# Reshaping a minibinder against a nucleotidyl transferase domain

The target is a polymerase nucleotidyl transferase domain-containing protein from Mycobacteriales.

Target sequence: MRPGELLERYRDEVARLLARYPITRAWVFGSVARGNDRPDSDLDILIELTPNASFADYVGLDDDLAALLGCPVDVITTRELGSNDMLRRRVNRYRRRLEVAA

Starting binder: SLKAQNDGQAIFEFLKAVIESGDPNAAIKLMNAIIVFFTPEQLEFALRSFGGDKQEFYETLLEFEKQFGKYFNEEQKEVLKFMKEVKKEEAKNQ

Computed backbone of the complex, before any changes:
């Protein structure tokens, strides 16, 4: 099953999982966001952390998402975009918002 | 200060995971995350708050550098050098 299909199937579980972290906003980007993902594609996730969140506060999110979805997950933060022009262009060109449960 | 203790452990666990993966892109991502999350003073504090085996941390940094150092830019190399210096000093005192 493609990562985009897994993400839709487990949408509510993903939203609840993201809510366990100090995340204000989340997006999918890359092949899943463009709609051209394959079964062996990674799921690329961008998160915006609360201003006071530390490095340790989001550790394990990629593993938790991968365990939930059954596919590889790669998580980056919006803080990382400010220092990397190529990454920022790739992410900002095509991304799609994810639900974070209240 | 509780978060600082957790940050040192988080860095250590990411280093080990990236070494196991063998993926240079994961190594670059980790170095960029460290650079954007920490000032030098905050990074030193986080590293010194690590409660585990300081010699093991130092050896993990050496292995990480051996495996991935050729892919790093100058800033990433400088930060890694700083991390190694902090953990080398701590390993001597352990």
């Amino acid at each position: 099953m493609r990562p985009g299909e897994l993400l839709e199937r487990y949408r509510d579980e993903v939203a609840r999982l993201l809510a366990r972290y100090p995340i204000t906003r989340a997006w999918v980007f890359g092949s899943v966001a463009r709609g051209n993902d394959r079964p062996d594609s990674d799921l690329d996730i961008l998160i915006e952390l609360t201003p006071n969140a530390s490095f340790a506060d989001y550790v394990g999110l990629d593993d938790d998402l991968a365990a939930l979805l059954g596919c590889p997950v790669d998580v980056i933060t919006t803080r990382e975009l400010g220092s990397n022009d190529m990454l920022r262009r790739r992410v900002n060109r095509y991304r799609r918002r994810l639900e974070v449960a209240a | 200060s509780l978060k600082a203790q957790n940050d040192g452990q988080a860095i250590f666990e990411f280093l080990k995971a990236v070494i196991e993966s063998g993926d240079p892109n994961a190594a670059i991502k980790l170095m960029n995350a460290i650079i954007v999350f920490f000032t030098p003073e905050q990074l030193e504090f986080a590293l010194r708050s690590f409660g585990g085996d300081k010699q093991e941390f130092y050896e993990t940094l050496l292995e990480f550098e051996k495996q991935f150092g050729k892919y790093f830019n100058e800033e990433q190399k400088e930060v890694l050098k700083f991390m190694k210096e902090v953990k080398k000093e701590e390993a001597k005192n352990q």

Every structure and binding outcome described here was computed rather than measured.

## 1. Ala33 to Leu, Val36 to Asn

In the binder's second helix, Ala33 grazed target Phe55, Tyr58 and Glu80, while Val36 lay against target Arg79 and Glu80. Compared with the starting binder, this design was predicted to bind better, and it became the running best.

Leu33 settled against target Phe55, Tyr58 and Val59, plausibly filling hydrophobic space beyond alanine's reach. The backbone of Asn36 hydrogen-bonded to target Thr77. The pose shifted too: binder Lys3 reached target Asn52 and Ala53, binder Lys29 paired with target Asp63, and binder Asp7 lost its hydrogen bonds to target Ser54 and Ala56. Neither mutation could be credited alone.

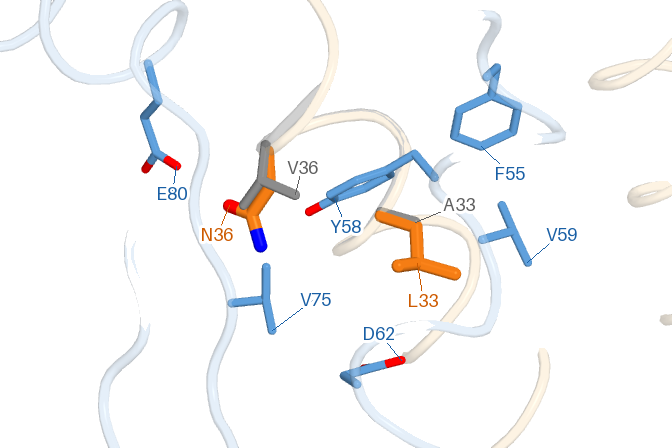
Ala33 to Leu and Val36 to Asn near target Phe55, Tyr58 and Glu80, with the old binder laid onto the new pose (old side chains gray, new ones orange, target residues blue). In every panel, a dashed line is a polar contact in that particular model; the discussion ignores those that don't recur across predictions.

## 2. Phe14 to Val, Phe37 to Met, Phe38 to Leu

All three binder phenylalanines touched target Phe55. Phe14, in the first helix, also met target Val59, and Phe37, in the second, met target Leu49, Ser54 and Tyr58. Phe38 sat in the following loop. The mutations were predicted to make the binder far less potent.

No reliable pose emerged, suggesting that greasy side chains alone could not replace this set of rings.

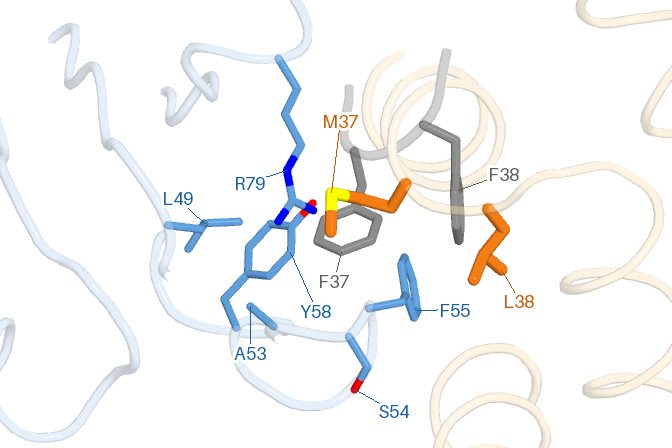
Phe37 to Met and Phe38 to Leu near target Leu49, Phe55 and Tyr58.

## 3. Ala10 to Ile

Ala10, in the binder's first helix, only brushed target Phe55 and Ala56. With isoleucine there, predicted affinity fell.

Ile10 made fuller contact with both residues, so contacts did not explain the loss. A β-branched side chain may have suited the helix less well.

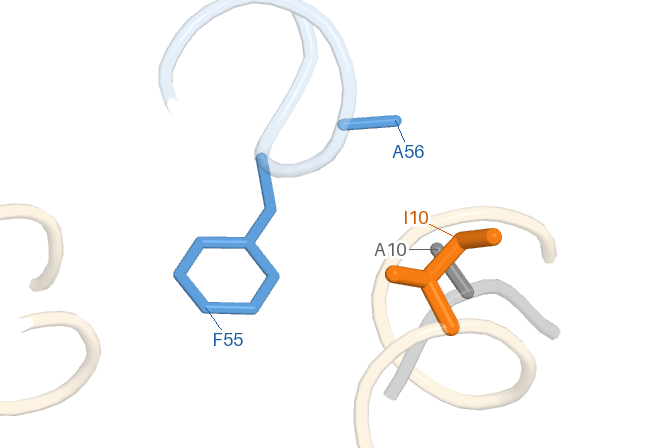
Ala10 to Ile beside target Phe55 and Ala56.

## 4. Ala10 to Gly

The same lightly touching alanine lost its methyl group. Against the running best, the prediction was worse.

Gly10 had no consistent target contact, although binder Phe14 reached target Ala56. Glycine, like isoleucine, favors helices less than alanine does, which could account for both results.

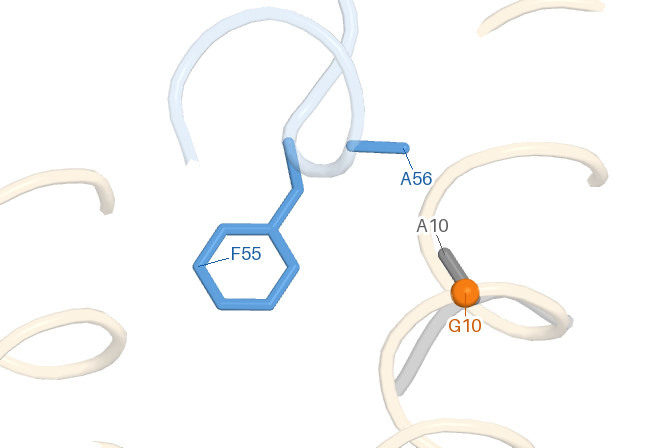
Ala10 to Gly beside target Phe55 and Ala56.

## 5. Phe38 to Tyr

The binder's loop residue Phe38 rested against target Phe55. Adding a hydroxyl left the binder far less potent in the prediction.

The complex could not be modelled with confidence. The site may have had no room or partner for a polar tip.

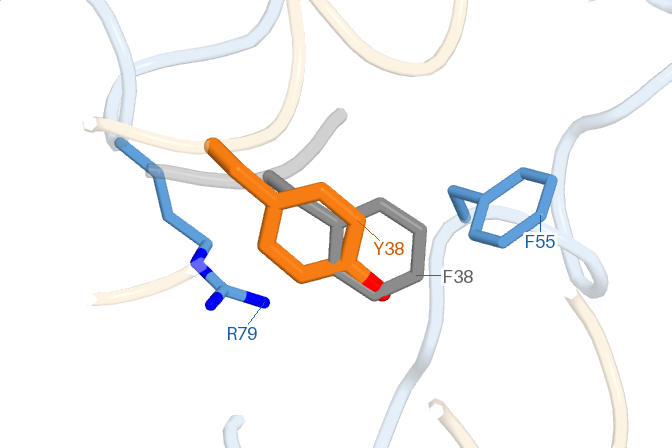
Phe38 to Tyr near target Phe55 and Arg79.

## 6. Phe37 to Val

Binder Phe37 spanned target Leu49, Ser54, Phe55 and Tyr58. When the binder carried valine instead, its expected affinity dropped sharply.

No dependable placement was found. Valine was probably too short to cover this largely hydrophobic patch.

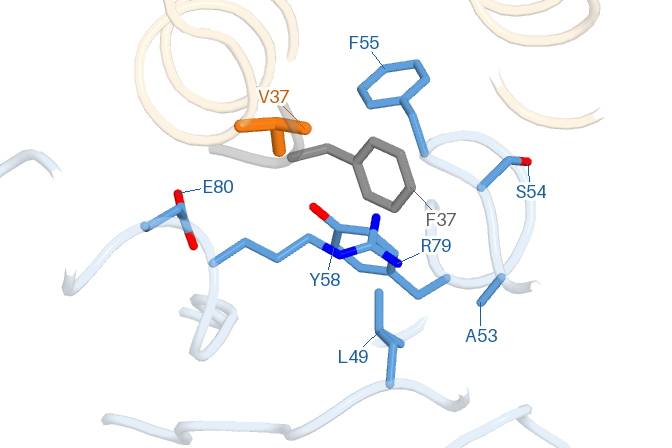
Phe37 to Val near target Leu49, Phe55 and Tyr58.

## 7. Asn36 to His

Binder Asn36 hydrogen-bonded through its backbone to Thr77, in a target strand. Histidine was computed to be far worse than the running best.

The pose became uncertain. Histidine could in principle make the same backbone bond, so its stiff ring was the likelier obstacle.

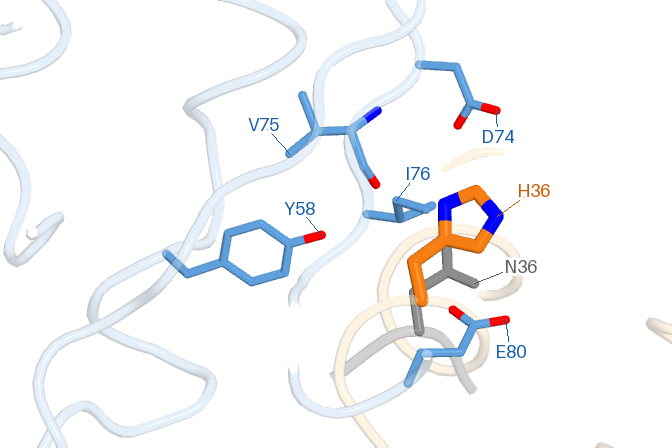
Asn36 to His near target Tyr58, Asp74 and Ile76.

## 8. Phe14 to Tyr, Gln42 to Met, Phe50 to Tyr

Binder Phe14 contacted target Phe55 and Val59, Gln42 in the third helix skimmed target Arg79, and the loop residue Phe50 had no lasting target contact. Together the mutations were predicted to make the binder more potent, and this design became the running best.

Tyr14 kept the ring's contacts, and Tyr50 stayed clear of the target. Met42 lay against target Arg79, perhaps because its flexible chain suited arginine's hydrocarbon stem. Their separate contributions were unknown.

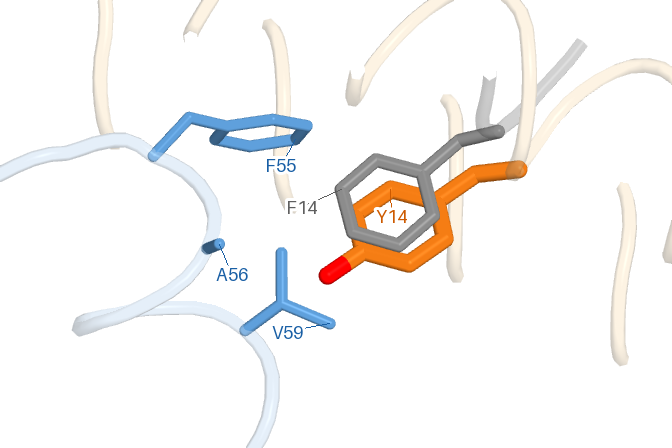
Phe14 to Tyr beside target Phe55, Ala56 and Val59.

## 9. Phe38 to Arg

Binder Phe38 still leaned on target Phe55. With arginine in its place, modelled affinity fell steeply.

No trustworthy pose remained. As with tyrosine, a polar group seemed unwelcome here, and this one may also have been repelled by target Arg79.

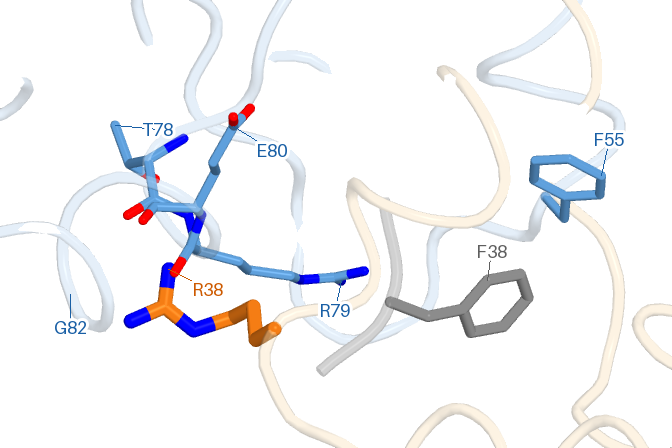
Phe38 to Arg near target Phe55 and Arg79, with the variant laid onto the earlier design's pose.

## 10. Met42 to Phe

Binder Met42 lay alongside target Arg79. The phenylalanine design was predicted to bind worse than the running best.

Phe42 still touched that arginine, but binder Phe37 no longer did. The rigid ring may have disturbed an arrangement that methionine could accommodate.

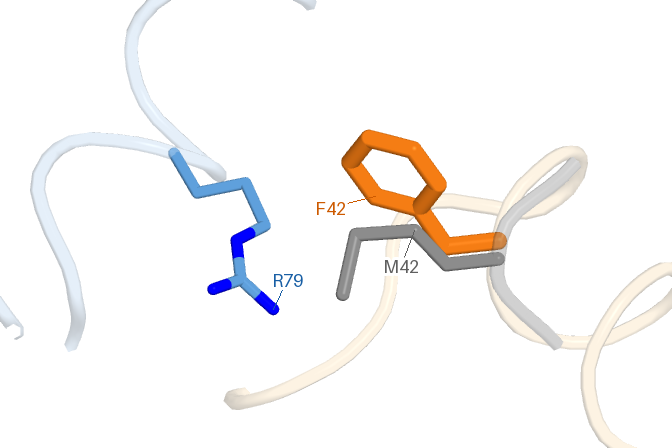
Met42 to Phe beside target Arg79.

## 11. Leu30 to Trp, Met42 to Asp

Leu30, in the binder's second helix, touched target Phe55, and Met42 touched target Arg79. The pair made the binder far less potent by prediction.

The binding position was left unresolved. Tryptophan may have crowded target Phe55, or aspartate may have sacrificed nonpolar contact. Offering the arginine an opposite charge did not rescue the design.

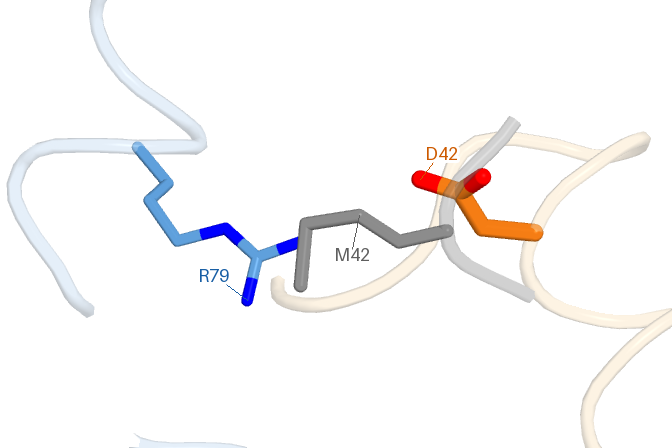
Met42 to Asp near target Arg79.

## 12. Lys29 to Ile, Ile34 to Tyr, Asn36 to Leu

Along the binder's second helix, Lys29 formed salt bridges with target Asp62 and Asp63, and Ile34 met target Phe55. Asn36 by now hydrogen-bonded to target Val75 and Thr77 and touched target Ile76 and Glu80. With all three replaced, expected affinity plunged.

The prediction gave no credible pose. Lost charge pairing, a lost side-chain hydrogen bond or extra bulk at position 34 could each have contributed.

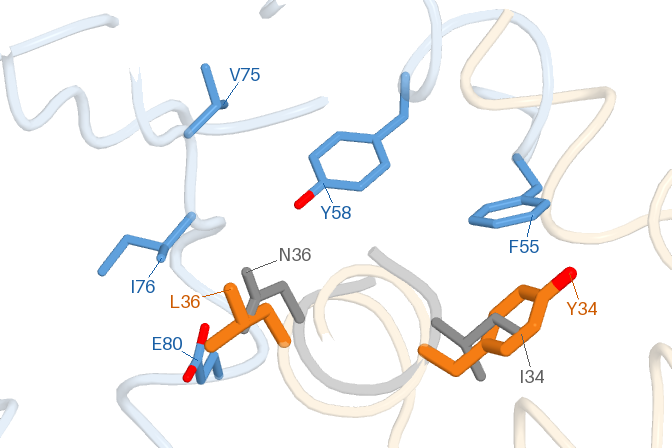
Asn36 to Leu and Ile34 to Tyr near target Phe55, Val75 and Ile76, with the variant laid onto the earlier design's pose.

## 13. Ala10 to Leu, Tyr14 to Glu, Leu33 to Phe

Binder Ala10 grazed target Phe55 and Ala56. Binder Tyr14 and Leu33 both covered target Phe55 and Val59, with Leu33 also reaching target Tyr58. The computed result was far worse than the running best.

No convincing complex formed. A charge facing the hydrophobic patch was one possible cause, and crowding by the two enlarged residues another.

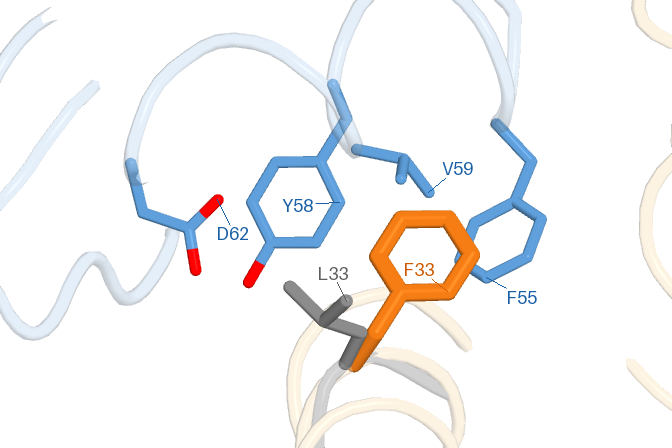
Leu33 to Phe near target Phe55, Tyr58 and Val59, with the variant laid onto the earlier design's pose.

## 14. Tyr14 to Ser, Leu33 to Ala

These two binder residues shared target Phe55 and Val59. Shrinking both was predicted to leave the binder far less potent.

Ser14 only brushed target Phe55, and Ala33 retained that contact alone. Neither reached target Val59, so lost hydrophobic coverage was the likely reason.

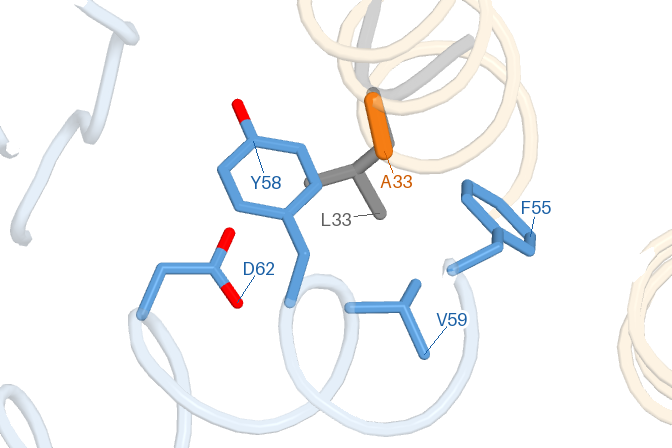
Leu33 to Ala near target Phe55, Tyr58 and Val59.

## 15. Tyr14 to Leu, Phe37 to Tyr

Binder Tyr14 touched target Phe55 and Val59, while binder Phe37 contacted target Leu49, Ser54, Phe55, Tyr58 and Arg79. With both mutations, predicted affinity declined greatly.

The binder could not be placed reliably. A hydroxyl may have fitted poorly in the enclosed site around position 37, though losing the ring at 14 could also have mattered.

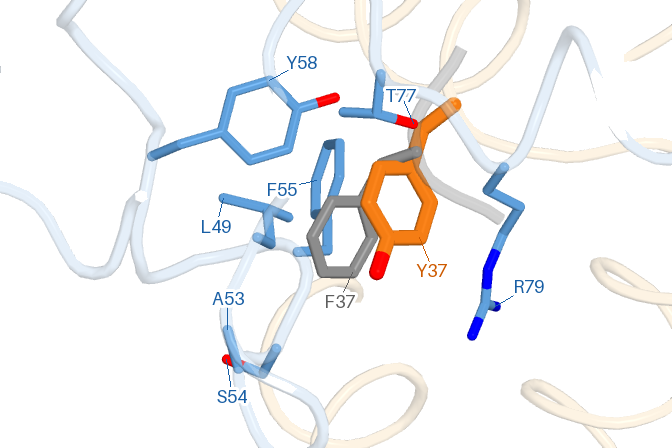
Phe37 to Tyr near target Leu49, Phe55 and Tyr58.

## 16. Tyr14 to Met, Leu33 to Asp

Binder Tyr14 and Leu33 again started out against the target helix bearing Phe55 and Val59. This combination was predicted to be worse than the running best.

Both replacements kept their contacts, and Met14 added target Ala56. However, Asp33 put a negative charge against hydrophobic residues and close to target Asp62, which plausibly contributed to the loss.

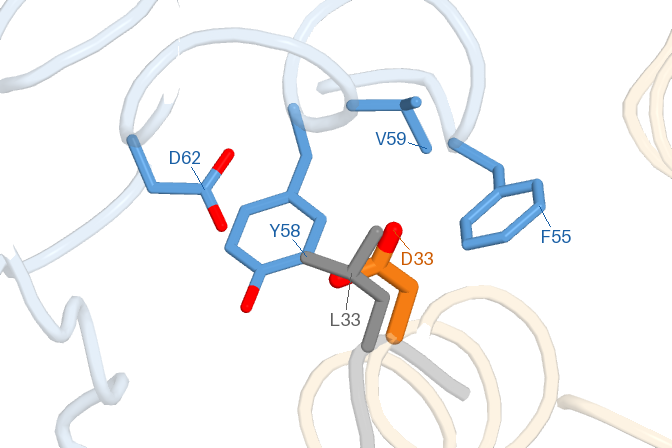
Leu33 to Asp near target Phe55, Val59 and Asp62.

## 17. Asn36 to Lys

Binder Asn36 lay along the target strand from Val75 to Thr77 and touched target Glu80. Lysine was predicted to make the binder far more potent, and it was carried forward.

Lys36 formed a salt bridge with target Asp74 and rested against target Tyr58 and Glu80, although binder Phe37 lost its packing against target Arg79. A long, flexible, positive side chain probably reached the acidic partner in a way that valine, asparagine, histidine and leucine could not.

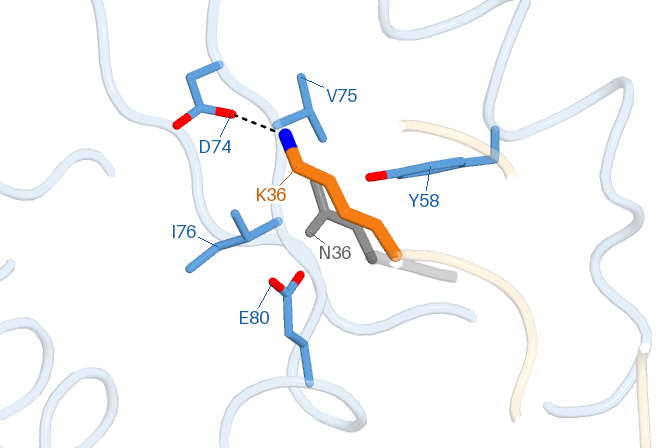
Asn36 to Lys near target Tyr58, Asp74 and Glu80.

## What the target wants from a binder

Design 17 was the best overall, with a confidently modelled interface and far better predicted binding than the start. It carried Phe14 to Tyr, Leu33 in place of Ala, Val36 to Lys, Gln42 to Met and Phe50 to Tyr.

Final binder: SLKAQNDGQAIFEYLKAVIESGDPNAAIKLMNLIIKFFTPEMLEFALRSYGGDKQEFYETLLEFEKQFGKYFNEEQKEVLKFMKEVKKEEAKNQ

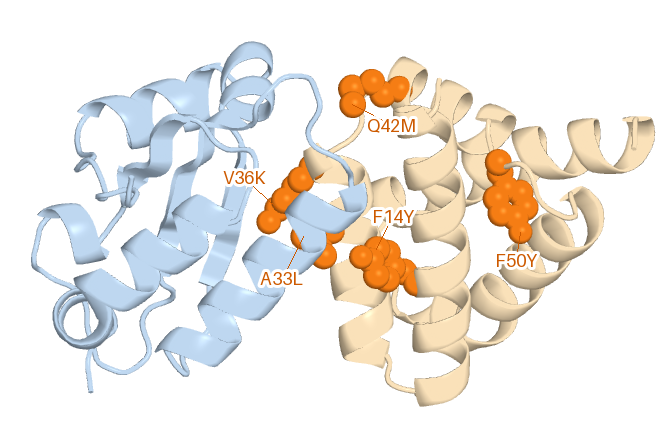
The final complex, with the target pale blue, the binder pale orange and side chains that differ from the start as orange spheres.

The predictions favored a hydrophobic cluster around target Phe55, extending to target Tyr58 and Val59. On the binder, this meant phenylalanine at 37 and 38, an aromatic ring at 14 and leucine at 33, supported by Ile11, Leu30 and Ile34. Alanine suited position 10, and flexible methionine suited position 42, beside target Arg79.

At the acidic rim, they favored lysine at binder position 36, paired with target Asp74. Binder Lys29 bridged to target Asp62 and Asp63, though it was never tested alone.

Single mutations argued against valine at 37, polar groups at 38, glycine or isoleucine at 10, histidine at 36 and phenylalanine at 42. Combined mutations argued, less directly, against shrinking positions 14 and 33 or making them acidic.